Q: The target is a nuclear transport factor 2 family protein from Paraglaciecola.

Target sequence: MNSNKIEHFVSVYQNLNKDNLALLKDIYHHDVVFIDPMHKVDGIKDLEQYFSHLYSNVQSITFNIDESIEIADKGFLYWTMIYCHPYLNGGKPINVTGHSRLTFKNGWVIFHQDYVDTNAMIFEYIPVIGRLIKHLKKRASK

Starting minibinder: NGEEEALEKELRELIAAAYALSRRYAMIVLFSDGADEEELRAIEEVQEKILARVIEVFEELDEVRAQ

In silico complex, binder last:
């Protein structure tokens, strides 16, 4: 059972929606630390609120775990996220890739860090600022 | 030169401000209890002014550096 910790995590994580976020307690340790480029979240209660806000605010969100690797108490996920929000990208789907580093304790994730380009995830799709970011990228590349 | 340095400093400040406002926009839209349309519109208006000035600063830098 504990030798397939990442498979359990992936099976629950990919099926999360705004109505089943109680399942976070099945995969995360109560003292979890969750980090992404926008946030640091300490503890399962604050993590549930973080997910509740995100999943309630988007029109749709899907995580596809393209690859997962488990080594001892560490997990590594490579994923594609697709989401829609009316105020971003004109409401059209946003597709971005990223990866996660996990640490397990007794079968639960106690540390989760997401690595993703926030410009590609969010900022390029915000009105006005998206044009600025694209302009800067073009100057930096030539 | 002093003109080039002043323009570069302004550019860094403009970009920092644009990203700070972008984080706030994202926090409102994705990570809070509801959209404040008035605040979102205000952010967009400031971003338009920042974008316009960034383009001008790049044009001025290009002219200074071409000398």
């Amino acid at each position: 059972m504990n030798s397939n910790k990442i498979e359990h995590f992936v099976s629950v994580y990919q099926n999360l929606n705004k109505d089943n976020l109680a399942l976070l307690k099945d995969i995360y340790h109560h003292d979890v630390v969750f980090i992404d480029p926008m946030h640091k979240v300490d503890g399962i209660k604050d993590l549930e609120q973080y997910f509740s806000h995100l999943y309630s605010n988007v029109q749709s969100i899907t995580f596809n775990i393209d690859e997962s690797i488990e080594i001892a108490d560490k997990g590594f996920l490579y994923w594609t996220m697709i989401y829609c929000h009316p105020y971003l990208n004109g409401g059209k789907p946003i597709n971005v890739t990223g990866h996660s580093r996990l640490t397990f304790k007794n079968g639960w994730v106690i540390f989760h860090q997401d690595y993703v380009d926030t410009n590609a995830m969010i900022f390029e799709y915000i009105p006005v600022i998206g044009r600025l970011i694209k302009h800067l990228k073009k100057r930096a590349s030539k | 030169n002093g003109e080039e340095e002043a323009l570069e400093k302004e550019l860094r400040e403009l970009i920092a401000a644009a990203y700070a406002l972008s984080r706030r926009y994202a926090m409102i839209v994705l990570f809070s209890d509801g959209a404040d349309e008035e605040e979102l519109r205000a952010i967009e208006e400031v971003q338009e002014k920042i974008l316009a000035r960034v383009i001008e600063v790049f044009e001025e830098l290009d002219e200074v550096r071409a000398q």

A: The structures and outcomes here are all computed predictions, with no measurement of binding behind them.

Q: Is L30→M + S32→T + D62→Q predicted to make the binder less effective at binding the target?

A: Yes, less effective, so the starting design remains the reference. Binder L30 normally nestles among target L54, H85, L88 and I122, the backbones of binder L30 and S32 hydrogen-bond to target N57, and binder D62 forms a salt bridge with target R139. The variant cannot be placed reliably, so its contacts are unknown and no single replacement can be blamed.

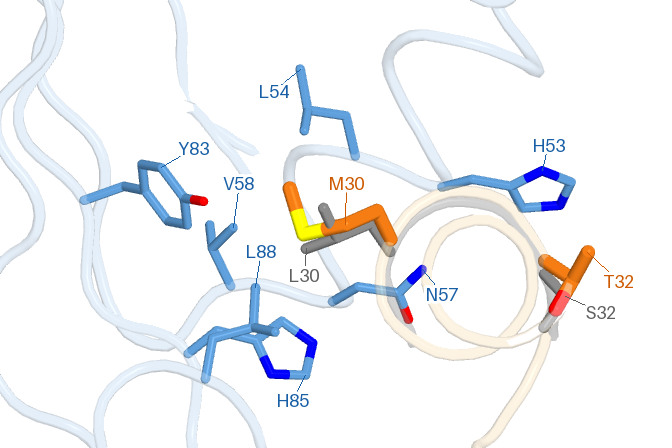
L30→M and S32→T near target H53, L54, N57, H85 and L88, with old side chains gray, new ones orange and target residues blue. Here and below, any dashes link polar atoms that lie close in one sampled model; a bond that most other predictions lack is treated as absent in the text.

Q: What does S22→G do to the binder's predicted affinity?

A: It raises it, and this variant becomes the reference. Serine, in the binder's first helix, rests against target F123, whereas glycine only grazes F123, I126 and I129. Removing a polar side chain may let the helix settle more comfortably against this hydrophobic patch.

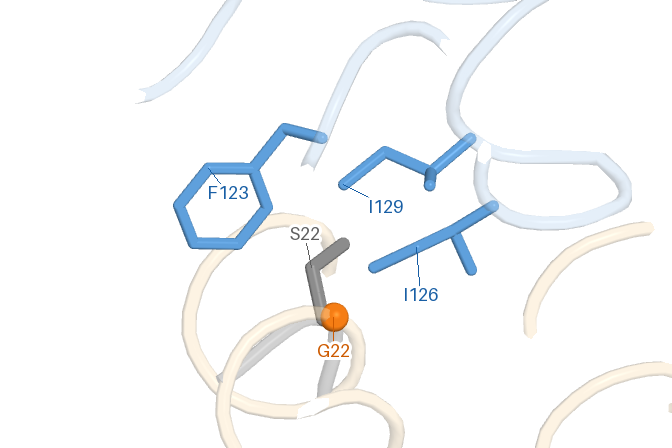
S22→G beside target F123, I126 and I129.

Q: How would predicted binding shift with F31→L + Q47→F + L51→V?

A: It would weaken sharply. In the binder's loop, leucine 31 keeps target Y50 but loses the ring's contacts with H39 and L54. Binder F47 adds target I129, while V51 falls short of target R131. Binder Y19 also loses its hydrogen bond to target N119. The damage could come from several places.

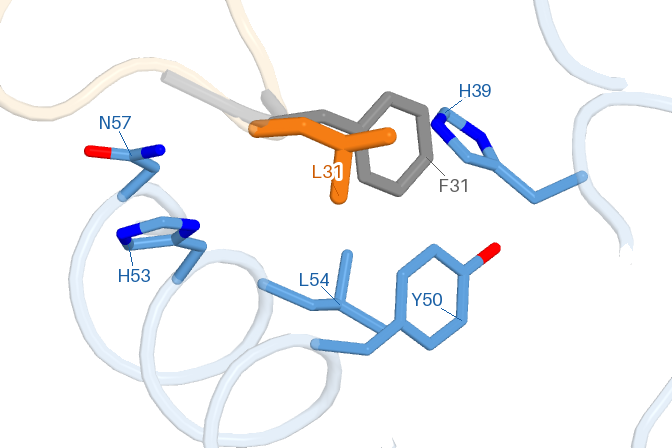
F31→L among target H39, Y50, H53 and L54.

Q: Does G2→P make the binder less effective in the model?

A: No, about equally effective, and the reference stays. Neither residue makes lasting contact with the target from this spot at the start of the first helix.

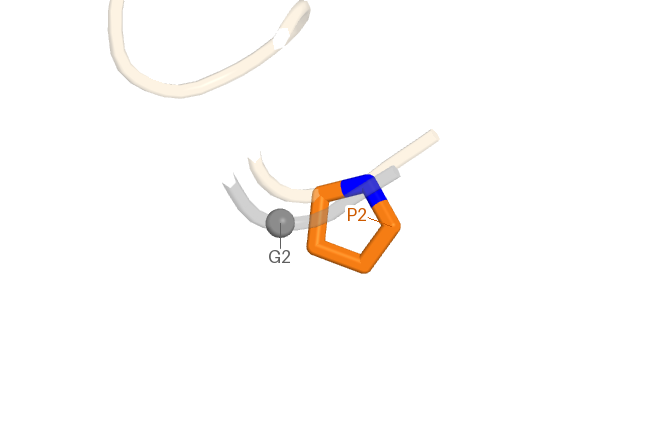
G2→P, with no target residue close enough to draw.

Q: What does Y19→H do to computed affinity?

A: It lowers it greatly. This first-helix tyrosine hydrogen-bonds to target N119 and lies against F123, I129 and I133. Histidine keeps only F123, probably because it is too short and polar to do both jobs.

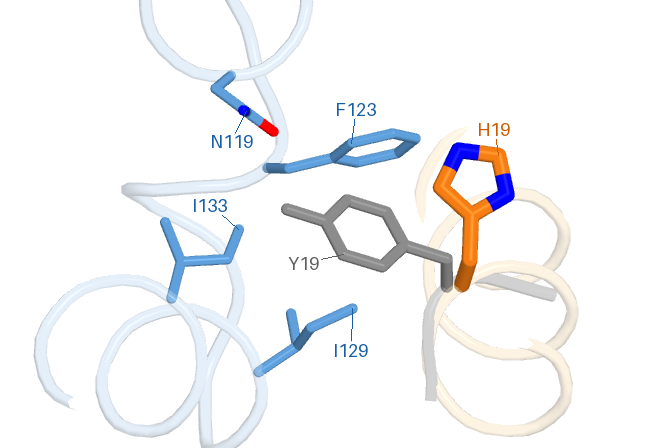
Y19→H near target N119, F123, I129 and I133.

Q: How would binding be expected to shift with G22→M + F58→E + D62→R?

A: It would likely weaken a great deal. Binder M22 reaches target F123, I129 and I133, but binder Y19 loses I133 and binder R23 loses its hydrogen bond to the backbone of target M38, which suggests crowding. In the second helix, E58 gives up target L136 while gaining a hydrogen bond to H135 and a salt bridge to R139. Binder R62 loses the aspartate's bridge to that same arginine. These effects cannot be separated here.

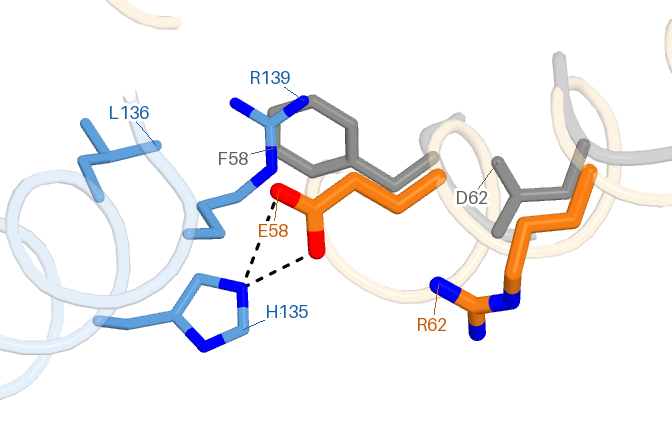
F58→E and D62→R near target H135, L136 and R139.

Q: Does Y19→W leave the binder less effective, as predicted?

A: Yes, far less. Tryptophan retains target F123, I129 and I133 but not the hydrogen bond to N119, and binder R23 slips off F123. Taken with the histidine result, this suggests that the site needs tyrosine's particular shape and hydroxyl.

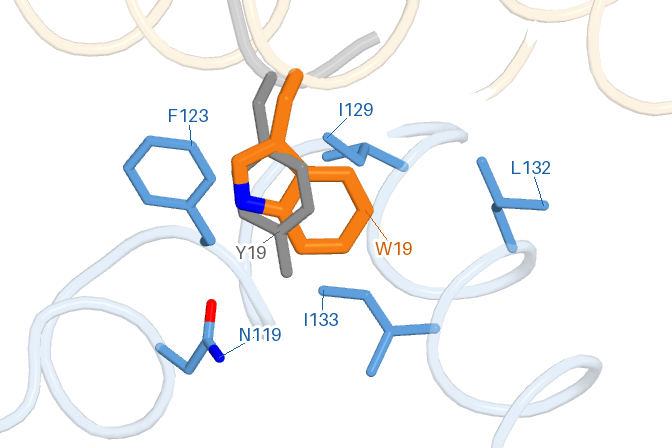
Y19→W near target N119, F123, I129 and I133.

Q: What does V29→M + E44→I do to modelled affinity?

A: It lowers it. Binder M29 keeps the backbone hydrogen bond to target H85 but loses valine's snug fit against H85 and L88. Binder I44 adds target V128 to its contact with P127. Meanwhile, binder E37 and L40 both let go of target Y87, so a poorer fit around that target loop is a plausible cause.

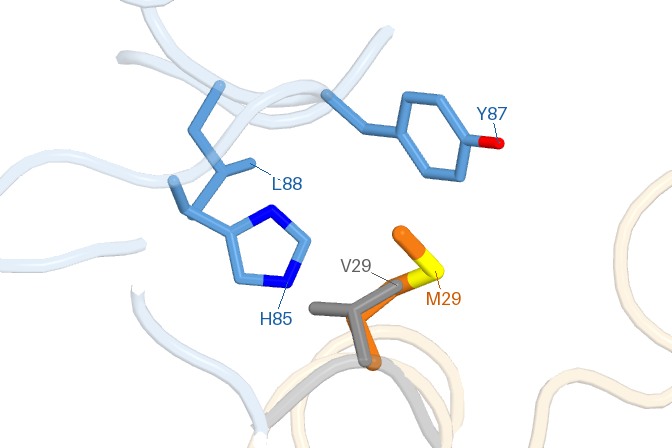
V29→M beside target H85, Y87 and L88.

Q: How would predicted binding shift with I15→K + A26→Q?

A: It would weaken markedly. Binder K15 still meets target L136, but brings a charge to a hydrophobic contact. Binder Q26 presses on target I122, where alanine only brushes M38, I122 and I126. The hydrogen bonds from binder Y19 to target N119 and binder R23 to target M38 both vanish, so either replacement may be displacing the first helix.

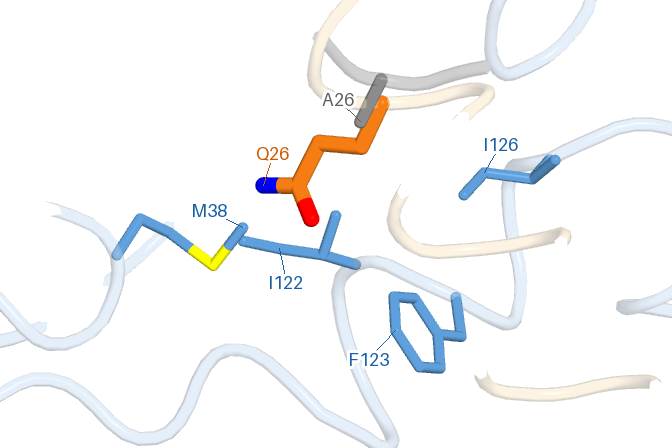
A26→Q among target M38, I122, F123 and I126.

Q: Is A35→P + L51→A + F58→L predicted to make the binder less effective?

A: No, more effective, and all three carry into the new reference. Binder P35 keeps alanine's contact with target Y87 and may stiffen the loop. Binder A51 only skims target V128 and L132, and L58 keeps R139 while losing H135 and L136. Binder A18 gains target I129, but binder I15 leaves L136. With so much contact given up, the interface does not readily explain the gain.

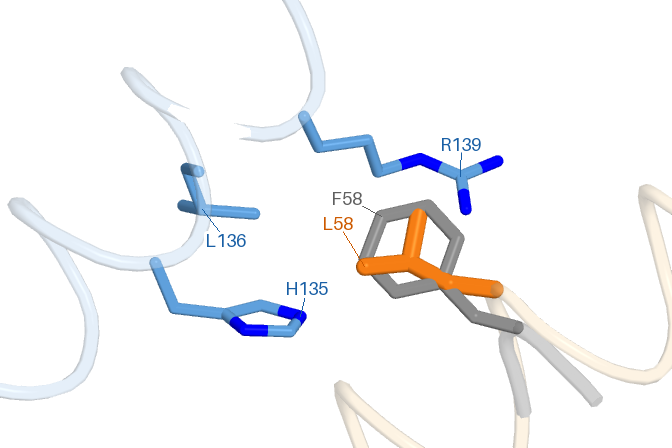
F58→L near target H135, L136 and R139.

Q: What does Y25→D + E44→L + L58→K do to expected affinity?

A: It lowers it steeply, and the model finds no trustworthy arrangement for the complex. In the reference, binder Y25 covers target I126 and P127, E44 meets P127, and L58 meets R139. Aspartate on a hydrophobic surface and lysine beside an arginine both look unfavorable, though neither is tested alone.

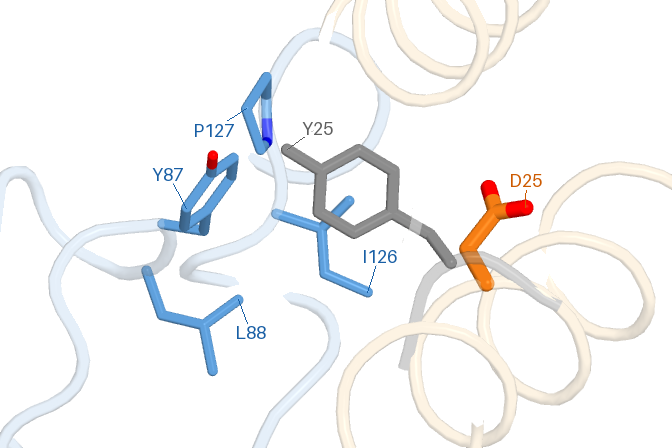
Y25→D laid onto the reference's pose, near target Y87, L88, I126 and P127.

Q: How would modelled binding shift with V29→I + L58→H?

A: It would weaken substantially. Binder I29 keeps valine's contacts with target H85, Y87 and L88, and binder H58 adds hydrogen bonds to target H135 and R139. Elsewhere, small gains are offset as binder L30 loses target L88 and binder A18 loses I129. The larger residue at 29 may nudge its neighbor, but the contacts hardly account for such a drop.

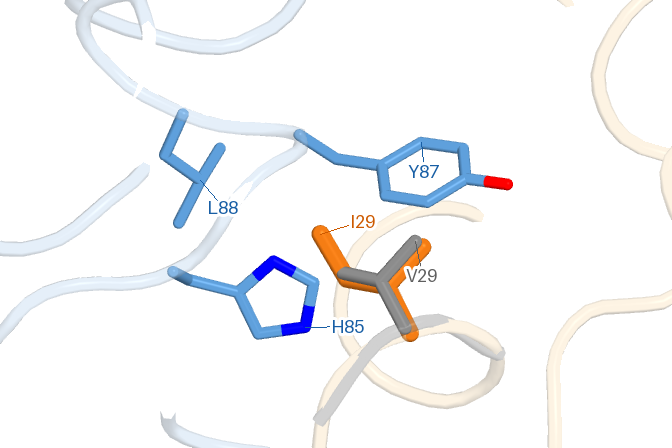
V29→I beside target H85, Y87 and L88.

Q: Does F31→W + V54→G make the binder less effective in the prediction?

A: Yes, much less. Binder W31 keeps phenylalanine's partners and adds target M38 and I122. Binder G54 nearly abandons target L132, and neighboring I55 loses target H135. Glycine may loosen the second helix, or tryptophan may overfill its site. Either way, the added contacts do not rescue the variant.

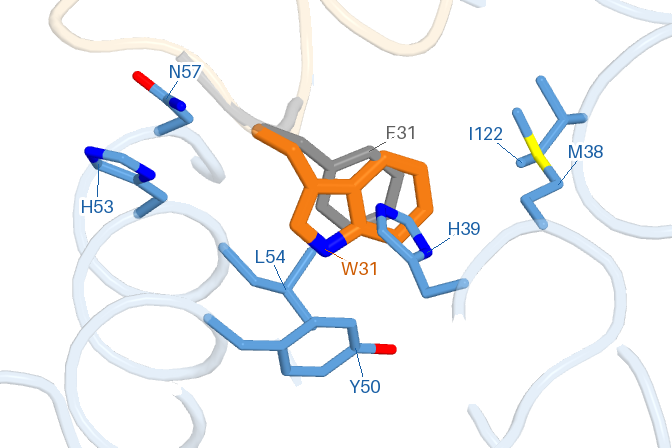
F31→W among target M38, H39, Y50, L54 and I122.

Q: What does S32→G do to predicted affinity?

A: Nothing meaningful, so the reference keeps serine. This loop residue hydrogen-bonds to target N57 through its backbone, which glycine does equally well.

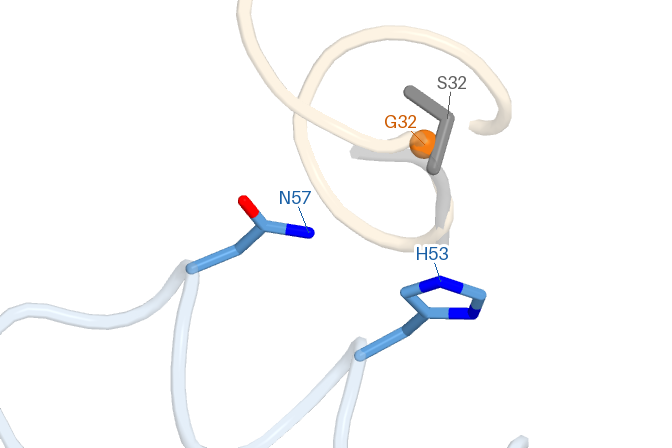
S32→G near target H53 and N57.

Q: How would computed binding shift with A51→F + L58→E?

A: It would probably strengthen, and this becomes the reference. Where alanine hardly reaches the target, binder F51 lies against R131, L132 and H135. Binder E58 adds a hydrogen bond to target H135 and a salt bridge to R139, and binder I15 regains target L136. Both replacements suit their surroundings, and they share the credit. E58 also appears in an earlier, much weaker variant, so it guarantees nothing by itself.

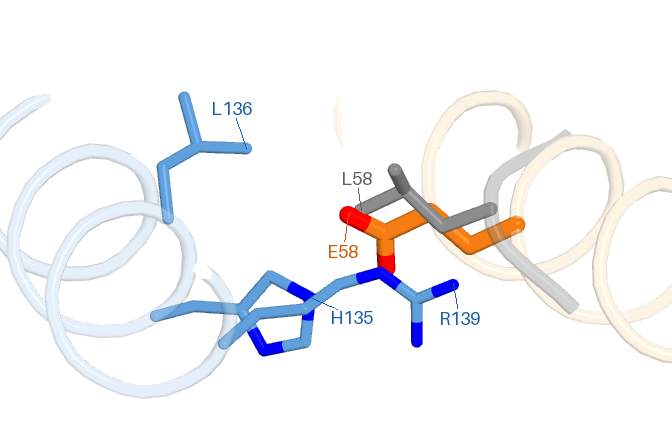
L58→E near target H135, L136 and R139.

Q: Is G22→A + A42→K + E58→L expected to make the binder less effective?

A: Yes, far less. Binder L58 gives up the polar bonds to target H135 and R139, while position 42 stays clear of the target. Binder A22 contacts target F123 and I129, but binder A18 and Y19 lose I129 and binder R23 loses F123. Even a methyl group may prop the helix away, although position 58 could also contribute.

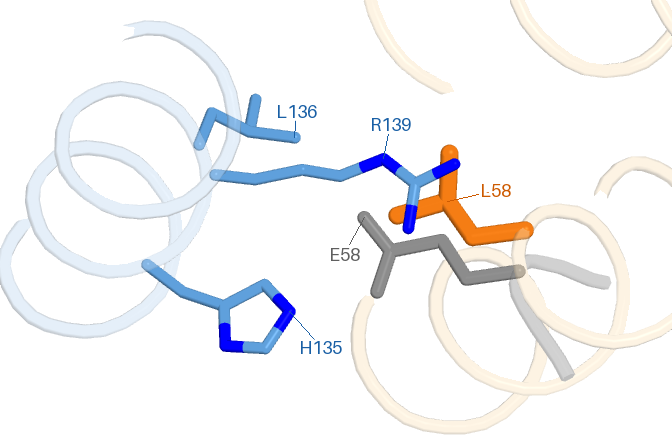
E58→L near target H135, L136 and R139.

Q: What does E58→Q do to modelled affinity?

A: It holds about steady, and the reference keeps glutamate. Glutamine loses the salt bridge but still hydrogen-bonds to target H135 and lies against H135 and R139. Reach and hydrogen bonding seem to matter more here than charge.

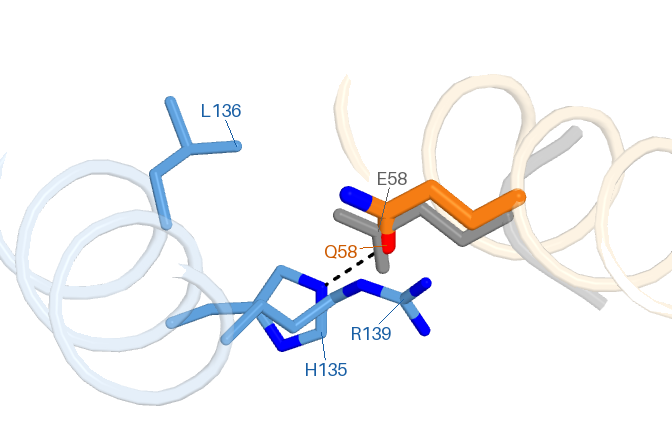
E58→Q near target H135, L136 and R139.

Q: Which design comes out best overall?

A: The last reference, which differs from the start by S22→G + A35→P + L51→F + F58→E and is predicted to bind far better, with a confidently modelled interface.

Final sequence: NGEEEALEKELRELIAAAYALGRRYAMIVLFSDGPDEEELRAIEEVQEKIFARVIEVEEELDEVRAQ

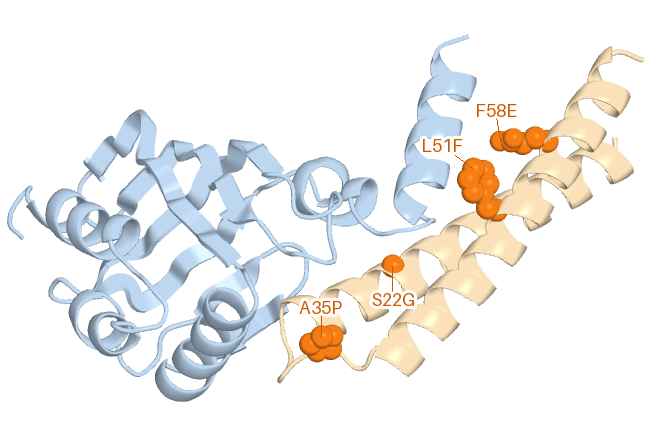
The final complex, with the target pale blue, the binder pale orange and the side chains that differ from the start as orange spheres.

Q: What does this target want from a binder?

A: The predictions favor a first helix lying close against target F123 and I129. The clearest preferences are binder Y19, whose hydroxyl can reach target N119, and glycine at 22. Variants with larger residues at 22 or 26 fare poorly, though always alongside other replacements.

Around the binder's loop, they favor keeping Y25 over target I126 and P127, compact V29 and hydrophobic L30 by target H85 and L88, and F31 against target H39, Y50 and L54. Proline fits at 35, and position 32 appears to work through its backbone.

On the second helix, the favored combination is F51 and V54 against target L132, glutamate or glutamine at 58 for target H135, and D62 facing target R139. The predictions argue against replacing Y19 and, less directly, against crowding the first helix, putting charges on hydrophobic patches or placing positive residues near target R139.